The starting design was a 118-residue nanobody modelled against the symmetrical bis(5'-nucleosyl)-tetraphosphatase of Enterococcus. All structures and outcomes here were computed from models of the interface, and none was measured.

Target: MYKPVTPILTNDLVKDVQVYLGKEFKPVATHSEEVAECAAMLAVRFNANEEIARQAGLLHDISVIVPNKEKIQLAEQLGISICEEERQIPMLSHQKLSRYMAKELFQIADDSVLSAIECHTTLKGQASQMNHIIFLADKIKWDQGGEPPYLTELLAALDCSLEVASLVYIKYLLAHDILVVHPWLKEAQLVLTERLAYLE

Starting nanobody: QVQLQESGGGLVQPGGSLRLSCIASGRIYSNYTIGWFRQVPGKERTFVSGIRLITDSTYYVNSVKGRFTISRDRAKNTVYLQMNSLKPEDTAVYYCAAFSSSDLYGYWGQGTQVTVSS

This is the structural model for those sequences.
């Protein structure tokens, strides 16, 4: 049975995450720091809590230490719901496992942080402002190197709102090169399309 | 940007074997998974197997465990899918993809046809 290592916690979350991920996952730690800073800047811009955004960004990929072949079994042992798309591509369960690890291992009590981590890859139908901020920061500071192909359109849409930017990204993804249509992503697409239809 | 080229598809009888190759070029980041998906006409592409480049850890969907083996040659930036004990149900276009944990966006090859027929 796989069991994630318990982190050594200090009053410096950035260093705690760096130590926890270690040398093997240093690129993920760097990505998480970039997402945290981008999320903090978006939070300031949209009058949201900067520190909640930083914490969610720092922890959003913490479950990378769980091997993909162990993710589904671990999630089920922990009572975490897993959909068929996540069974087929266990990597997609990382957002739910990262929420669990943030709460139980990193002792995060704030539901706004945890909620944003849980849907940071896929968003969801009933998304909060902080959910959008972390979702978008993760797409802006993506972990694939170079400039994301959707970046210019996404940044332009941010001049309108977080919701418009999220929908622009989702539409781009559905029209290009998506790995799988996760049910939460589909729900987000439908809800945002309905909510934004009267603006165009 | 990473670019992917598949090869090795073809026609084979049930019980036979094929080895697919996926050559990766361009920017290859250590946080990628390179994997295989397959698509039957009229249906969505479905995941088959993947290898995470950071750890070389592998994953297989249940329907191919024990029959398919994913591996890679680091020097050639090539990922292989050895397909043994092939069944008619394995007939599909096989796509190589590169993707990370942070996004549902993937880079795709052009696909290679695998046909298992007597």
């Amino acid at each position: 049975m796989y069991k994630p290592v318990t982190p050594i916690l200090t009053n410096d979350l950035v260093k705690d995450v760096q130590v926890y991920l270690g040398k093997e996952f240093k690129p993920v730690a760097t990505h998480s720091e970039e997402v945290a800073e981008c999320a903090a800047m978006l939070a300031v811009r949209f009058n949201a809590n900067e520190e909640i955004a930083r914490q969610a960004g720092l922890l959003h990929d913490i479950s990378v230490i769980v091997p993909n072949k162990e993710k589904i079994q671990l999630a089920e042992q922990l009572g975490i719901s897993i959909c068929e798309e996540e069974r087929q591509i266990p990597m997609l369960s990382h957002q739910k496992l990262s929420r669990y690890m943030a709460k139980e291992l990193f002792q995060i009590a704030d539901d706004s942080v945890l909620s944003a981590i849980e849907c940071h890859t896929t968003l969801k139908g009933q998304a909060s402002q902080m959910n959008h901020i972390i979702f978008l920061a993760d797409k802006i500071k993506w972990d694939q190197g170079g400039e994301p192909p959707y970046l210019t359109e996404l940044l332009a849409a941010l001049d309108c709102s977080l919701e418009v930017a999220s929908l622009v990204y989702i539409k781009y993804l559905l029209a290009h090169d998506i790995l799988v249509v996760h049910p939460w992503l589909k729900e987000a697409q439908l809800v945002l399309t309905e909510r934004l239809a009267y603006l165009e | 940007q990473v670019q992917l080229q598949e090869s090795g598809g073809g026609l084979v009888q049930p019980g036979g074997s094929l080895r697919l190759s996926c050559i990766a070029s361009g920017r290859i980041y250590s946080n990628y998974t390179i994997g295989w998906f397959r698509q039957v006409p009229g249906k969505e592409r479905t995941f088959v197997s993947g290898i995470r480049l950071i750890t070389d850890s592998t994953y297989y969907v249940n329907s191919v465990k024990g029959r398919f083996t994913i591996s890679r040659d680091r020097a050639k930036n090539t990922v292989y899918l050895q397909m043994n004990s092939l069944k008619p149900e394995d007939t599909a276009v096989y796509y190589c993809a590169a993707f990370s944990s942070s996004d549902l966006y993937g880079y795709w090859g052009q696909g290679t046809q695998v046909t298992v027929s007597s």

Numbering runs sequentially along each chain, with no antibody scheme. The binder's CDR3 lay among the target's Asp61, His94, Lys139 and Asp143 and reached the strip from Asp177 to Leu179. CDR1 met the target's loop from Asp143 to Gly145, CDR2 touched Phe25 and Pro90, and framework Phe37 and Phe47 covered Ile89. Each round mutated the reference, the best design so far, which began as this one. Mutated positions always belong to the binder, and their partners to the target.

Round 1 was Ser100Arg, at a CDR3 serine that hydrogen-bonded to Asp143. The mutation was predicted to destabilize the complex severely, and the reference stayed. No reliable pose emerged. Arginine might seem a natural partner for aspartate, but it was probably too long for this spot.

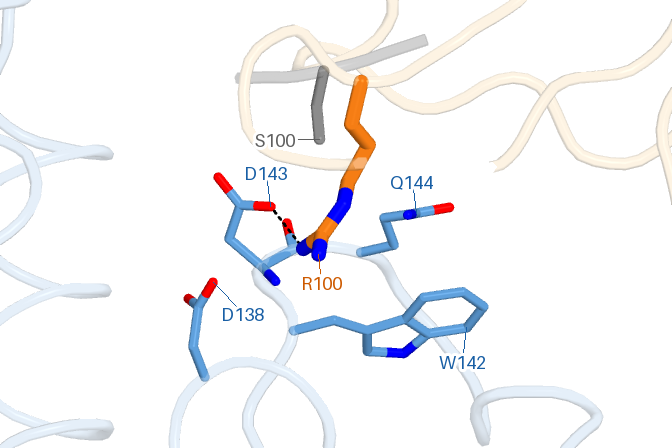
Ser100Arg near the target's Trp142, Asp143 and Gln144, with the old side chain gray, the new one orange and target residues blue. Here and below, any dashes link polar atoms that lie close in one sampled model; the text goes by what most predictions agree on, which may be fewer bonds.

Round 2 tried Phe99Tyr, where the CDR3 phenylalanine packed against Met91 and Leu179. Honestly, the mutant looked like a step backward in the prediction, and it was dropped. Tyrosine kept both partners, and the binder's Arg52 gained a hydrogen bond to Asn68. The added hydroxyl may have been costly to bury against a nonpolar patch.

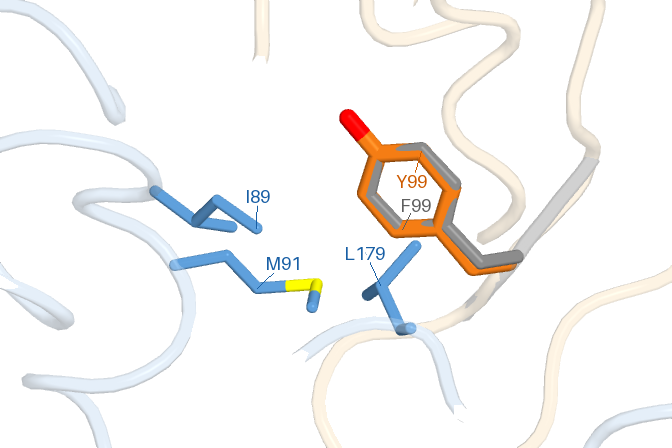
Phe99Tyr with the target's Ile89, Met91 and Leu179.

Round 3 made Gly106Ala, at a CDR3 glycine whose backbone hydrogen-bonded to that of Asp177. The mutation likely made the binder tighter, by prediction, and this became the reference. Alanine kept the bond and added packing on Leu179. That contact, and perhaps a stiffer loop, apparently outweighed the binder's Leu104 leaving Leu92 and its Trp108 losing a bond to Asp177.

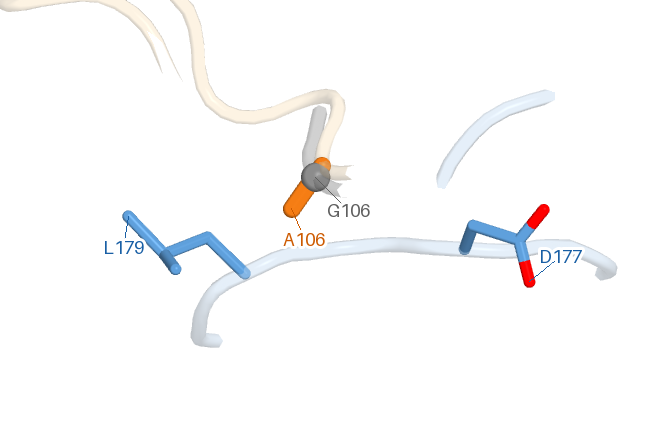
Gly106Ala beside the target's Asp177 and Leu179.

Round 4 was Ser102Pro. In the reference, this CDR3 serine hydrogen-bonded to Asp61, touched His94 and bonded to Thr121 through its backbone. The entry for this variant was a large predicted regression, so serine stayed. The model found no dependable pose. Proline has neither a hydroxyl nor a backbone NH, and its ring may also have bent the loop.

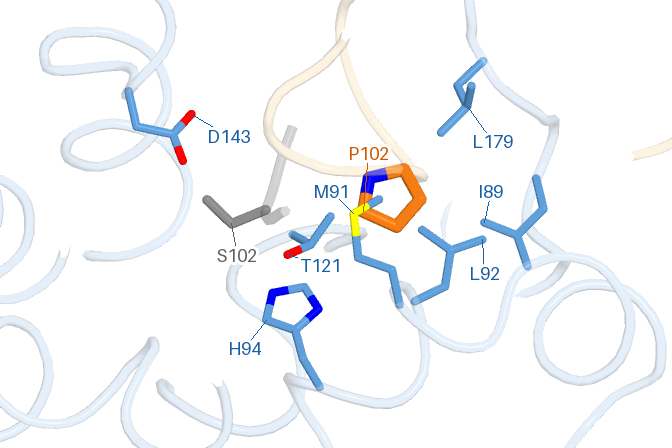
Ser102Pro laid onto the earlier design's pose, near the target's His94, Thr121 and Asp143.

Round 5 combined Ile54Leu + Leu104Tyr + Tyr105Arg. Ile54, in CDR2, touched Glu24 and Phe25. Leu104 packed on Thr121 and Leu185 and paired backbones with Leu179, while Tyr105 lay against Trp142, Pro149 and Leu173 and bonded to Gln144 and Asp177. After these mutations, the binder was expected to bind far more loosely, and none was kept. It could not be placed with confidence. Added bulk at 104 or charge at 105 could have disturbed nonpolar packing, but neither was isolated.

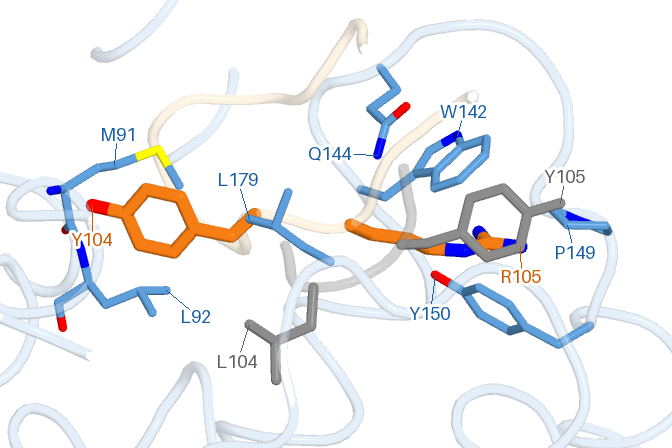
Leu104Tyr + Tyr105Arg laid onto the earlier design's pose, near the target's Trp142, Pro149 and Leu179.

Round 6 tested Asn31Thr, at a CDR1 asparagine hydrogen-bonded to Asp143. The computed outcome was a more stable complex, which became the reference. Threonine bonded to the backbone of Asp143 and also packed against that residue, suggesting a snugger fit. Contacts with Asp177 shifted too: the binder's Arg45 gained a salt bridge and Trp108 a hydrogen bond, while Tyr105 and Ala106 lost their bonds.

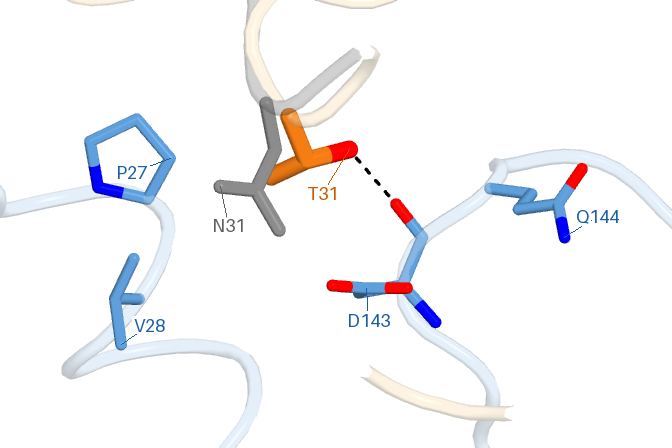
Asn31Thr with the target's Pro27, Asp143 and Gln144.

Round 7 was Ile54Pro, where isoleucine now rested on Phe25 and Pro27. Honestly, the modelled mutant looked like a long step backward, and it was discarded. Proline only grazed Glu24, the binder's Thr55 came off Phe25, and the Arg45 salt bridge vanished, although Ala106 regained its bond. Proline probably lacked the reach to cover this hydrophobic patch.

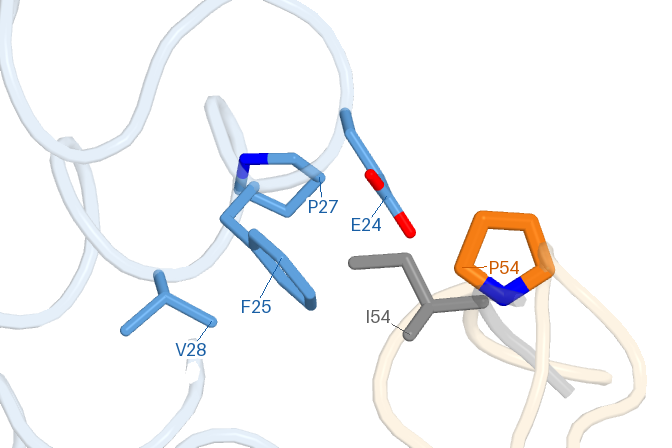
Ile54Pro facing the target's Glu24, Phe25 and Pro27.

Round 8 paired Ile54Leu + Asp103Thr. Ile54 still sat on Phe25 and Pro27, while Asp103, in CDR3, touched Lys139 and Tyr169 and hydrogen-bonded to Gln144 and Tyr150. The pair was predicted to make a tighter binder, and both were carried forward. Leucine kept the same partners. Threonine packed on Trp142 and bonded to Tyr169, and the binder's Ser101 traded a bond with His94 for bonding to Asp143. A neutral residue may suit these aromatic surroundings, though the credit could not be divided.

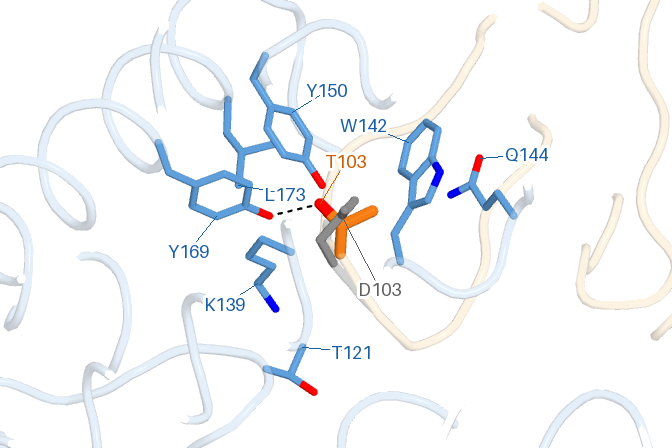
Asp103Thr among the target's Lys139, Trp142, Tyr150 and Tyr169.

Round 9 tried Tyr32Leu, at a CDR1 tyrosine that both touched and hydrogen-bonded to Gln144. The prediction showed essentially no change, and the reference stood. Leucine kept only the packing, but the binder's Ser100 and Thr103 picked up bonds to Gln144, possibly compensating.

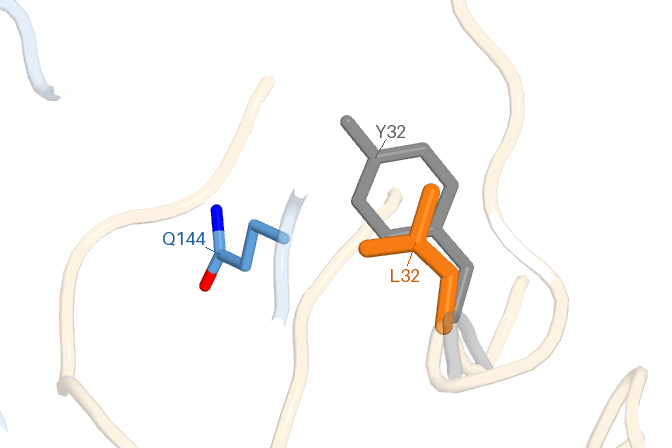
Tyr32Leu against the target's Gln144.

Round 10 was Arg52Glu, at a CDR2 arginine lying close to the like charge of Lys71. Afterward, the binder was expected to bind much as before, so the mutation was not adopted. Glutamate removed the apparent repulsion and bonded to the side chain and backbone of Asn68. These contacts did not explain the lack of gain.

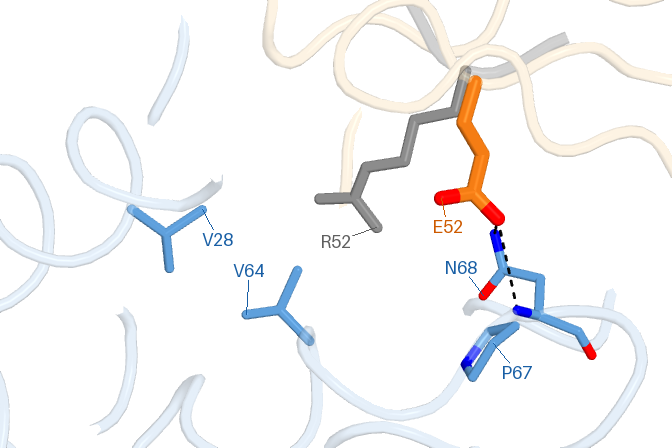
Arg52Glu near the target's Val64, Pro67 and Asn68.

Round 11 made Leu104Trp. The leucine fitted against Thr121 and Ile178, its backbone paired with Leu179. The mutation greatly destabilized the modelled complex and was rejected. Tryptophan touched Met91, Leu92, Thr121 and Leu179 and bonded to the Val180 backbone, but the pairing with Leu179 was gone. The large ring likely pushed the loop out of register.

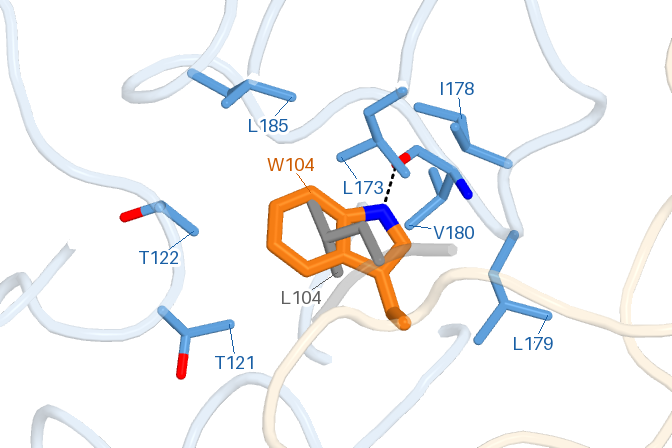
Leu104Trp among the target's Thr121, Ile178, Leu179 and Val180.

Round 12 combined Thr33Asp + Arg52Glu + Ser101Arg. Thr33, in CDR1, had no consistent partner, and Arg52 remained near Lys71. Ser101 touched Met91 and His94 and bonded to Thr121 and Asp143. Honestly, this mutant looked like an improvement in the prediction, and it became the reference. Arg101 kept the packing and backbone bonds, extended to Val64 and formed a salt bridge with Asp61. The binder's Asp33, Glu52 and Tyr59 all bonded to Asn68. Since Arg52Glu alone had been neutral, the gain probably required one or both of the other mutations.

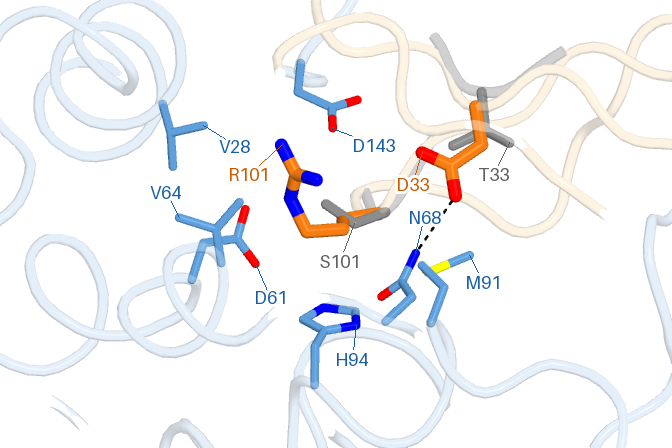
Ser101Arg and Thr33Asp with the target's Asp61, Val64, Asn68 and His94.

Round 13 was Tyr32Arg + Arg101Ile + Thr103Tyr. The old residues held Gln144 (Tyr32), Asp61 and its neighbours (Arg101), and Trp142 and Tyr169 (Thr103). The set was predicted to make a looser binder and was dropped. Arg32 found no stable partner, Ile101 kept only Met91 and His94, and Tyr103 packed on Trp142 and Gln144 without bonding to Tyr169. The lost salt bridge and hydrogen bonds plausibly shared the blame.

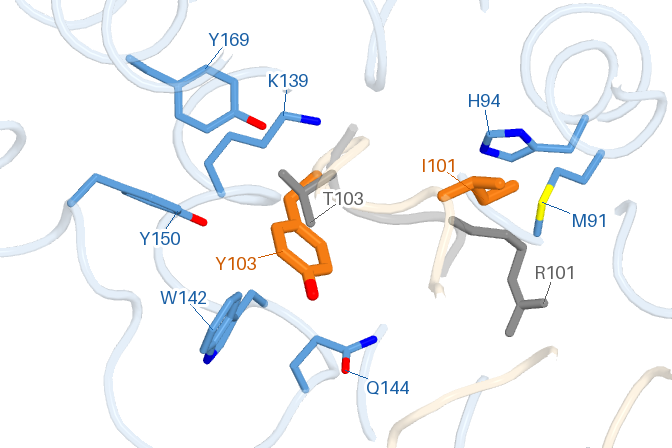
Arg101Ile + Thr103Tyr near the target's Met91, His94, Trp142 and Tyr169.

Round 14 tested Thr55Asn, at a CDR2 threonine resting on Glu24 and Phe25. The computed result was about level with the reference, which was retained. Asparagine exchanged that packing for a hydrogen bond to Glu24, apparently an even trade.

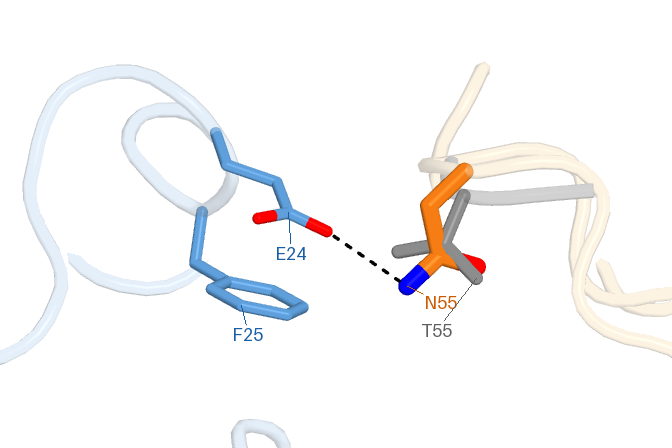
Thr55Asn beside the target's Glu24 and Phe25.

Round 15 combined Ser30Ala + Asp33Glu + Ala106Gly. Ser30 only brushed Pro27, Asp33 bonded to Asn68, and Ala106 touched Leu179 and again paired backbones with Asp177. After these mutations, predicted binding was about as before, and the reference stayed. Ala30 made no lasting contact, Glu33 still reached Asn68, and Gly106 kept its bond but lost Leu179. The binder's Tyr59 also left Asn68, while Leu104 gained packing on Thr122 and Leu185, which may have offset the losses.

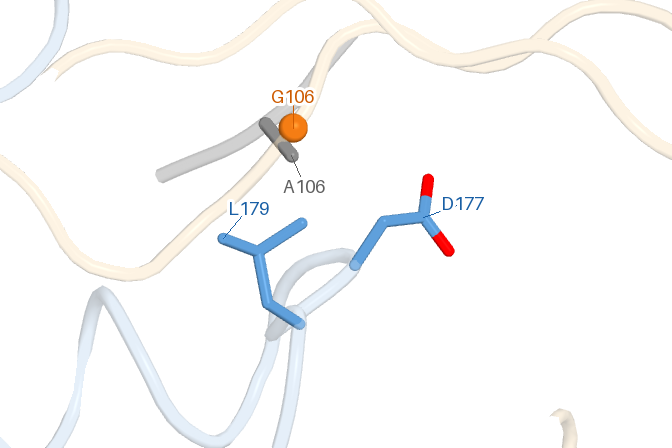
Ala106Gly next to the target's Asp177 and Leu179.

The best design was the one from round 12, carrying Asn31Thr + Thr33Asp + Arg52Glu + Ile54Leu + Ser101Arg + Asp103Thr + Gly106Ala. It had a confidently modelled interface and was predicted to bind far better than the start.

Final nanobody: QVQLQESGGGLVQPGGSLRLSCIASGRIYSTYDIGWFRQVPGKERTFVSGIELLTDSTYYVNSVKGRFTISRDRAKNTVYLQMNSLKPEDTAVYYCAAFSRSTLYAYWGQGTQVTVSS

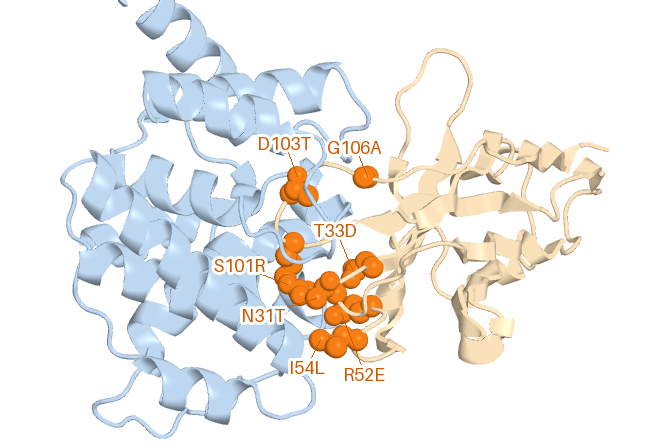
The final complex, with the target pale blue, the binder pale orange and side chains that differ from the start as orange spheres.

The predictions favored a binder anchored by CDR3, with small polar serines at 100 and 102 bonding around the target's Asp143. On the nonpolar surfaces, they favored Phe99 on Met91 and Leu179, Leu104 on Thr121 and Ile178, and alanine at 106, with Tyr105 lying on Pro149 and Leu173. Outside CDR3, threonine suited 31, and leucine or isoleucine at 54 covered Phe25 and Pro27. Arg101 reaching Asp61, Thr103 bonding to Tyr169, and acidic residues at 33 and 52 around Asn68 were favored only as parts of combinations. Leucine at 32 and asparagine at 55 were tolerated. The changes to avoid, by these predictions, were arginine at 100, tyrosine at 99, tryptophan at 104, and proline at 54 or 102.